# Substitutions in a minibinder against a DUF2493 protein

The target was a DUF2493 domain-containing protein from Gammaproteobacteria.

Target sequence: MRLLICAGRHFKDAERLCLALDQCHGLQPVALLGHLLHAGSGLPDEAERWCRERGADSRAYDYPERSGSDNALREYGEAVLGDAAPDLLLVFPGGRLASELIQVAHAADVPLMLAYRPLSAP

Starting binder sequence: SKLKKRIEKLAEEAYDPKKAKKAKEELIKVLKKYQSDPEIKRLLNKVKAGISSSTDAVLSYLDELDDIIN

Predicted complex (target, then binder):
Amino acid sequence: MRLLICAGRHFKDAERLCLALDQCHGLQPVALLGHLLHAGSGLPDEAERWCRERGADSRAYDYPERSGSDNALREYGEAVLGDAAPDLLLVFPGGRLASELIQVAHAADVPLMLAYRPLSAP
Amino acid sequence: SKLKKRIEKLAEEAYDPKKAKKAKEELIKVLKKYQSDPEIKRLLNKVKAGISSSTDAVLSYLDELDDIIN
Repeated sequence: MRLLICAGRHFKDAERLCLALDQCHGLQPVALLGHLLHAGSGLPDEAERWCRERGADSRAYDYPERSGSDNALREYGEAVLGDAAPDLLLVFPGGRLASELIQVAHAADVPLMLAYRPLSAP
Repeated sequence: SKLKKRIEKLAEEAYDPKKAKKAKEELIKVLKKYQSDPEIKRLLNKVKAGISSSTDAVLSYLDELDDIIN
């Protein structure tokens, strides 16, 4: 499958990222991983490493440093979604860009999942 | 800036699930200090209305604050 992932500036948990990617890969092998991750998180490098280790292709999208208007973020989200052409959008905690990408994916009938850590089981 | 340093400190605190609720409460205090800015006031109302105090919720709120100040 073609997978697109997105996370905000403060999501830096490489272990959660790789666990979620492995879960998706186990359900349907990932052929292309598009990733929209903040460079300061270290996660772009982790996503690229994951792809190399599993033989998946990768497409890195730049996280904009300035958000600009909501229209600018929506247009960027539309461009990323169109280029990645994902079968699934997987969203980690984020801000306006993540919110706009969720809305764009919903409008385009792209399946999405929120990759939030559940509370510990009793 | 001082605000950016506060955001980073709150993000570090929020990663401890036992401290995430405290981090949310501290975020509210920070937002109240700057609520003369309409975008910060809107975020403040969103955070106060939100029922989750989880790490993930706080990290998302902090990223929205970064969106406002960048």

All structures and binding outcomes described here were computed, and none was measured.

## Helix 4 and the target's loops

In trial 1, the D63→Y variant, altered in binder helix 4, was predicted to bind far less tightly than the starting design. The aspartate had nestled against target G8, R9, G94 and G95, forming a salt bridge with R9 and hydrogen bonds to the backbone of R9 and G95 and to the target's own Y63. The variant could not be placed reliably. A bulky, neutral ring probably suited neither the space nor the charge of this site, and D63 was retained.

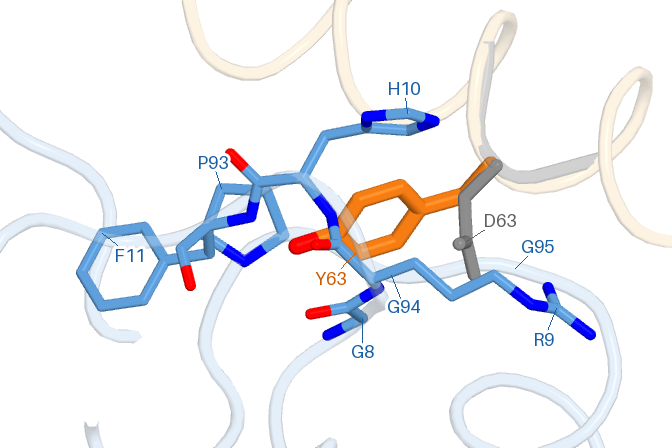
D63→Y laid onto the earlier pose, with the old side chain gray, the new one orange, and target residues including G8, R9, G94 and G95 blue. These views use one predicted model apiece and draw its polar contacts as dashes; only those that persist from model to model count as bonds in the text.

Trial 2 made S60→M in the same helix. Judged against the starting design, the variant's predicted hold on the target was far firmer. Serine had hydrogen-bonded to the backbone of target G94. Methionine gave up that bond and lay against target P93, Y116 and L119, while binder Y61 also gained contact with L119. Covering this hydrophobic patch apparently outweighed the lost polar contact, and the variant became the best design so far.

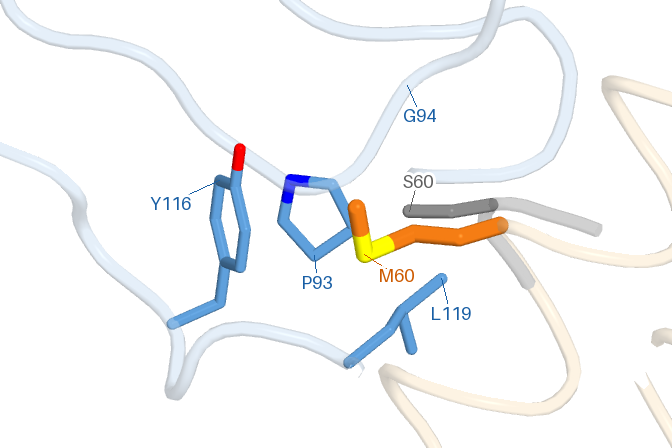
S60→M beside target P93, G94, Y116 and L119.

Trial 3 combined M60→L and L62→H, which the model estimated to diminish binding greatly. Binder M60 had covered the hydrophobic patch, whereas L62 had only grazed target H10. No dependable pose emerged. Branched leucine may have lacked methionine's reach, but the histidine could also have been responsible, and neither was kept.

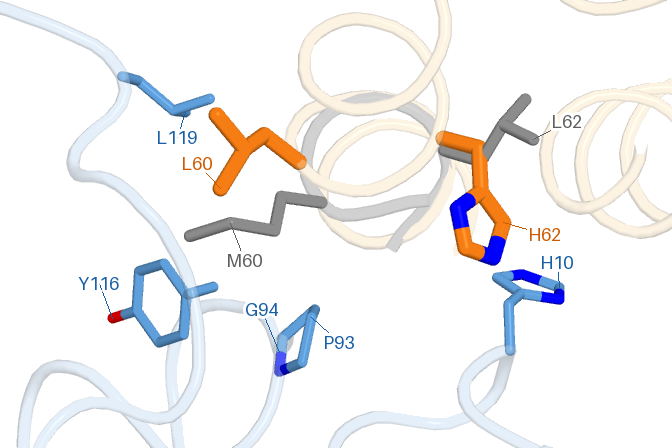
M60→L and L62→H laid onto the earlier pose, near target H10, P93, Y116 and L119.

In trial 4, D63→Q was rated as likely to be highly detrimental to binding relative to the best design so far. Aspartate had supplied both a charge for target R9 and hydrogen bonds to the nearby backbone. Glutamine can also form hydrogen bonds, but it is neutral and one carbon longer. Either difference could have mattered, since the binding geometry of this rejected variant remained uncertain.

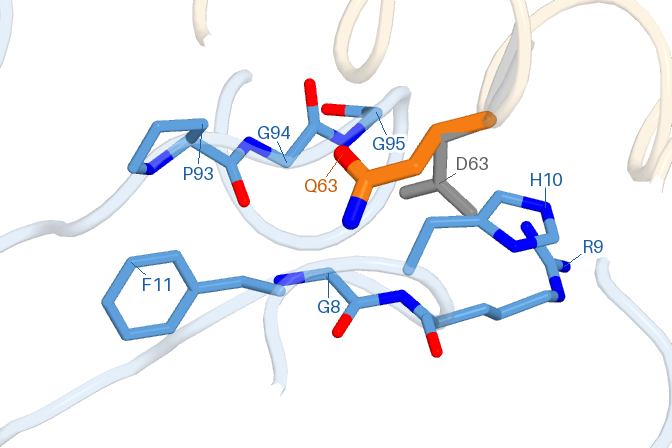
D63→Q superimposed on the earlier pose, among target G8, R9, G94 and G95.

In trial 5, the binder was altered by Y15→K and D63→S, and its computed grip was greatly loosened. Y15, in helix 1, had touched target K12 and hydrogen-bonded to the backbone of H10 and K12. Lysine might have been repelled by K12, while serine could not reproduce the salt bridge from D63 to target R9. The pair gave no trustworthy pose and was discarded, with its two effects unresolved.

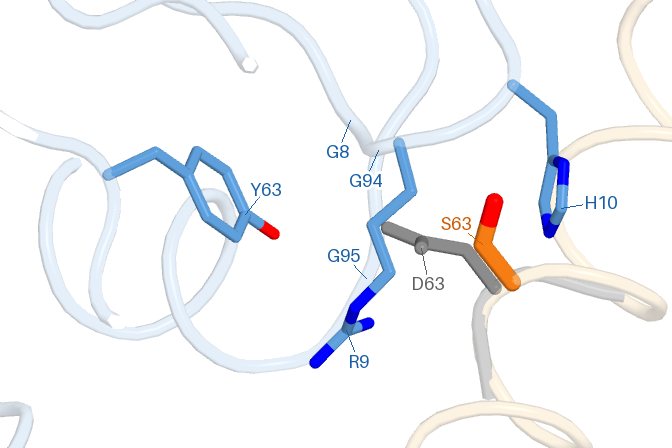
D63→S laid onto the earlier pose, near target G8, R9, Y63 and G95.

## The target's C-terminal tail and R9 loop

Introducing K19→N and G50→E in trial 6 raised the predicted affinity. Binder position 19, in helix 2, made no lasting contact with the target before or after. Loop residue G50 had made none either, but glutamate rested against target L119 and S120, hydrogen-bonding to S120 and to the backbone of S120 and A121. Binder I51 also engaged S120, and D63 gained contact with target H10. The new attachment to the tail was the plausible explanation, although G50→E was not tested alone. Both substitutions were carried forward.

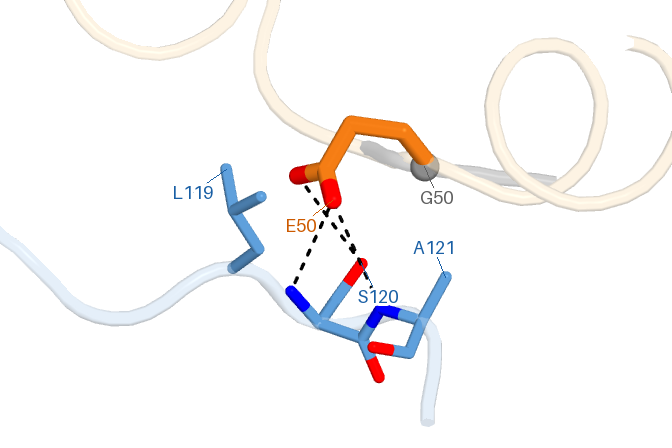
G50→E beside target L119, S120 and A121.

The trial 7 variant, with E8→I and D63→P, was expected to bind far less tightly than the best design so far. It lacked the charges behind two salt bridges, from binder E8 to target K12 and from binder D63 to target R9, and it could not be positioned with confidence. Proline, which has no backbone amide hydrogen, may also have distorted helix 4. Both substitutions were dropped.

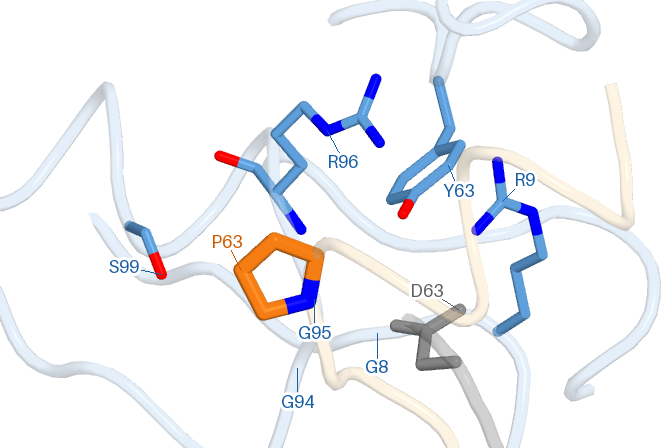
D63→P superimposed on the earlier pose, near target R9, G94, G95 and R96.

Trial 8 paired A11→L with D67→G. Against the best design so far, the modelled hold was far looser. Binder A11 had sat against target H10, where leucine may have been too large. D67 had formed a salt bridge with target R9 and hydrogen bonds to target S67 and the backbone of R96. Glycine offers no side chain for such contacts and tends to destabilize helices. No reliable structure distinguished these explanations, and the pair was set aside.

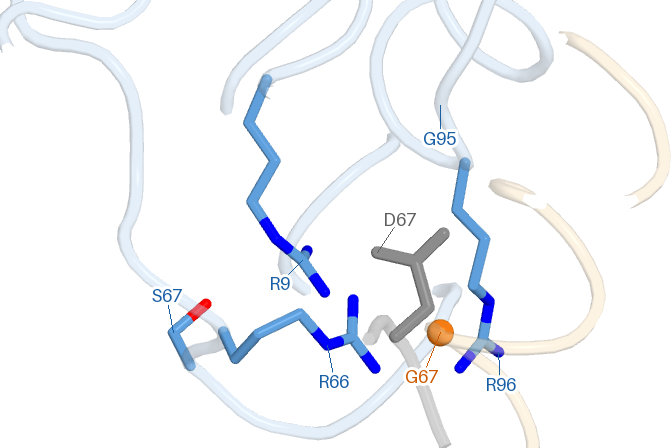
D67→G beside target R9, S67, G95 and R96.

For trial 9, the model estimated that D63→N sharply diminished binding. Asparagine still fitted against target G8, G94 and G95 and hydrogen-bonded to the backbone of R9. However, the salt bridge to R9 and the hydrogen bond to G95 disappeared, and binder D67 lost its own salt bridge to R9. Because asparagine nearly matches aspartate in size, this comparison suggested that the site needed negative charge as well as a suitable shape. D63 stayed.

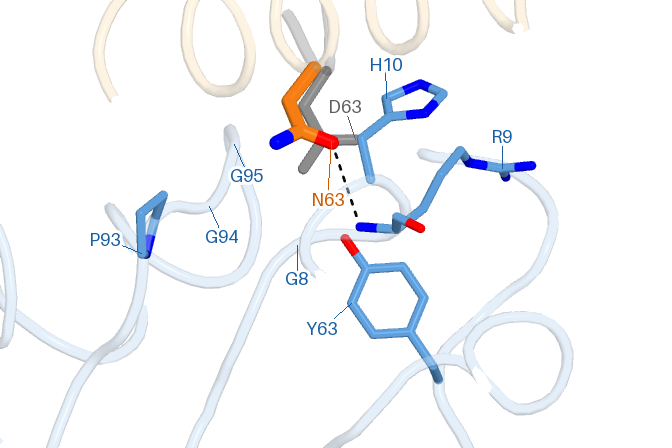
D63→N among target G8, R9, G94 and G95.

In trial 10, K46→R and E64→M were together judged likely to benefit binding relative to the best design so far. In helix 3, lysine had only brushed target A121 and P122, whereas arginine hydrogen-bonded to the backbone of P122. In helix 4, E64 had lacked a stable contact, and methionine lightly touched target G95 and L119. The extra bond to the tail may have helped, although neither substitution was isolated. Both were adopted.

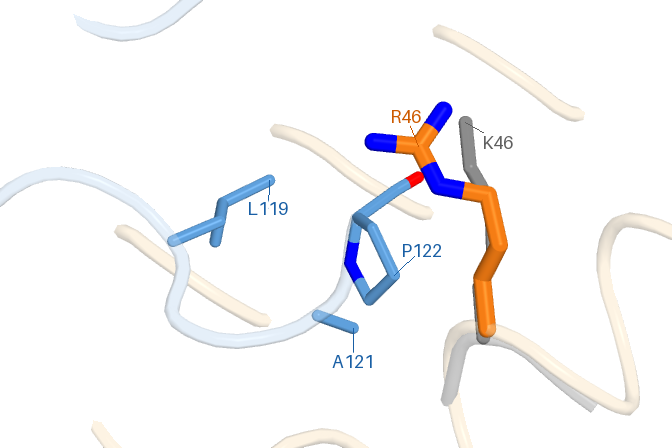
K46→R beside target L119, A121 and P122.

Trial 11 altered the binder by L59→S and D63→T, which greatly loosened its predicted grip. L59 had leaned on target H10, and serine offered much less nonpolar surface for that purpose. Threonine lacked the charge with which D63 had paired with target R9, and its branched side chain is less favorable in a helix. Without a credible pose, these remained inferences. Neither substitution was retained.

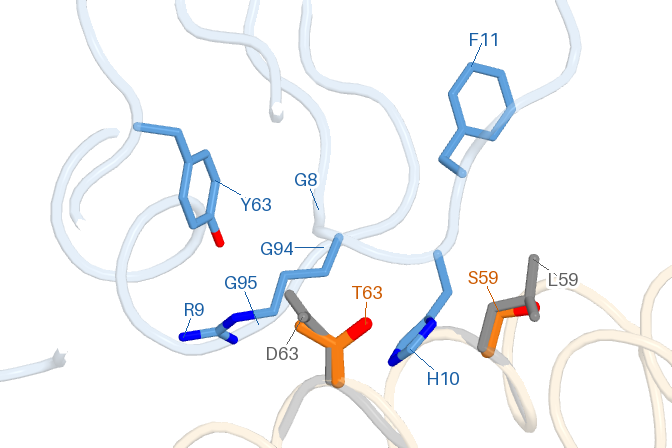
L59→S and D63→T laid onto the earlier pose, near target R9, H10, G94 and G95.

## The flanking contacts and the hydrophobic patch

Introducing Y15→K and R46→Y in trial 12 lowered the computed affinity by a large margin. In the best design so far, Y15 lay against target D13 and R46 bonded to the backbone of target P122. Lysine might have been expected to pair with D13, but no convincing bound arrangement was found. Disruption of either original contact could have explained the result, and Y15 and R46 were kept.

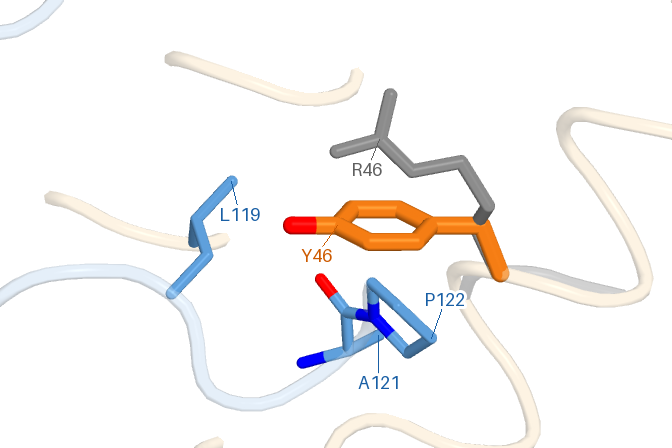
R46→Y superimposed on the earlier pose, near target L119, A121 and P122.

In trial 13, the variant carrying E50→P and D56→F was predicted to bind much less tightly than the best design so far. Proline could not supply glutamate's hydrogen bonds to the target's tail. Binder D56 had formed a salt bridge with target R16 while touching P93 and Y116, so phenylalanine removed a charge and may have crowded that site. The variant's placement was uncertain, and it was not pursued.

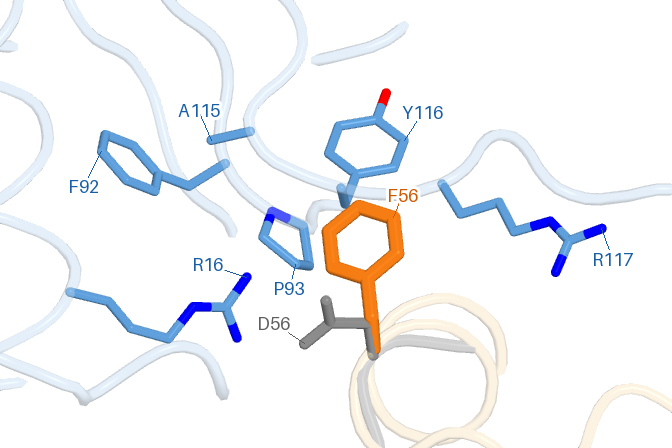
D56→F laid onto the earlier pose, near target R16, P93, Y116 and R117.

Trial 14 made A57→L and D66→N in helix 4. Compared with the best design so far, the predicted hold was far looser. Alanine had grazed target L119, but the larger leucine found no lasting partner. Asparagine stayed against target R9 but lost aspartate's hydrogen bond to H10. Binder E50 also lost its packing against the tail and its bond to target A121, losses that closer contact between binder M64 and target G95 apparently did not offset. The pair was rejected.

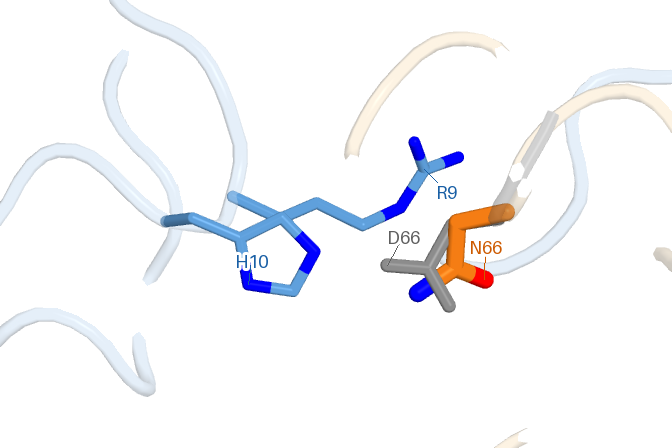
D66→N beside target R9 and H10.

In trial 15, the model estimated that I51→S left binding about unchanged. This loop position kept its backbone hydrogen bond to target S120, while a further hydrogen bond replaced isoleucine's packing against that residue. Binder M60 also gained contact with target G94. The backbone interaction perhaps mattered more than the identity of the side chain. With no clear gain, I51 remained.

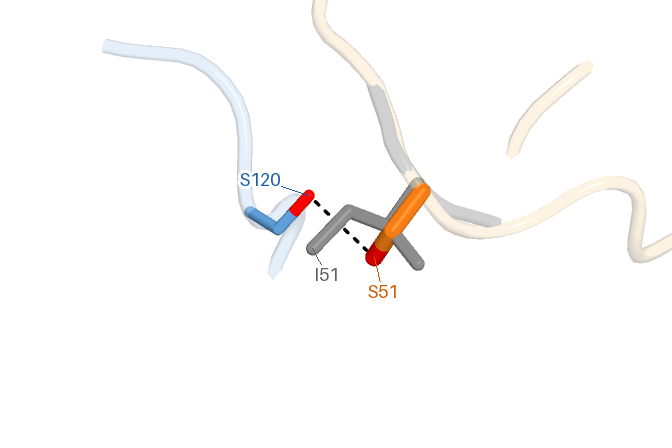
I51→S beside target S120.

In trial 16, R46→K and M60→S restored two starting residues, a change rated as likely to be highly detrimental to binding relative to the best design so far. Lysine touched target A121 but lost the bond to P122, and binder E50 lost its bond to A121. Serine again bonded to the backbone of target G94 and touched L119, but it no longer covered P93 or Y116. Binder D63 regained its bond to target Y63. The outcome agreed with the value of methionine seen in trial 2, although position 46 may have contributed, and neither reversal was kept.

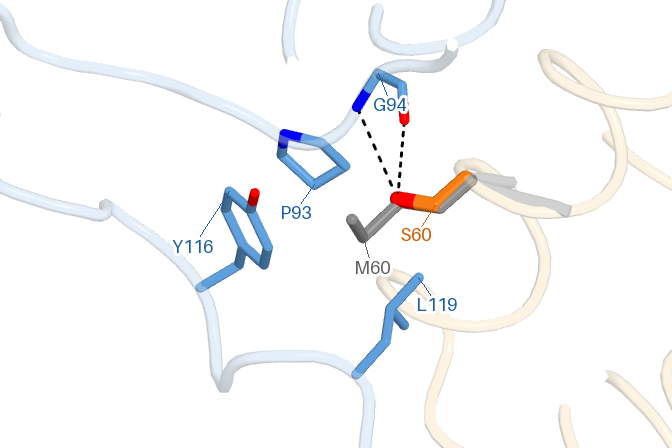
M60→S beside target P93, G94, Y116 and L119.

## The assembled interface

The best design overall came from trial 10 and carried K19→N, K46→R, G50→E, S60→M and E64→M. It was predicted to bind far better than the starting design, and its interface was modelled with confidence.

Final binder sequence: SKLKKRIEKLAEEAYDPKNAKKAKEELIKVLKKYQSDPEIKRLLNRVKAEISSSTDAVLMYLDMLDDIIN

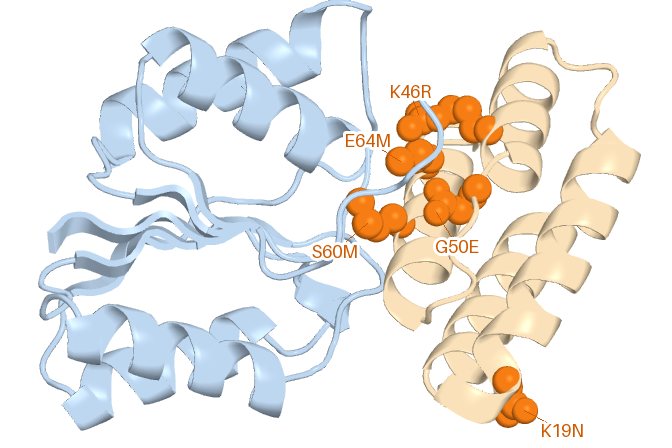
The final complex, with the target pale blue, the binder pale orange, and side chains that differ from the start shown as orange spheres.

The predictions favored an interface carried by binder helix 4. Position 63 called for a short, negatively charged aspartate against target R9 and the neighboring glycines, and every variant that replaced it fared far worse. Position 60 favored a flexible, hydrophobic methionine across target P93, Y116 and L119.

Evidence for the surrounding positions was less direct because it came from paired substitutions. It supported aspartates at binder positions 56, 66 and 67, facing target R16, H10 and R9 respectively, along with nonpolar A11 and L59 against target H10 and aromatic Y15 beside target D13. At the target's tail, the predictions favored long, hydrogen-bonding side chains at binder E50 and R46, while position 51, tested alone, accepted either isoleucine or serine. They disfavored variants that neutralized the interface aspartates, shortened M60, or put proline or glycine into helix 4.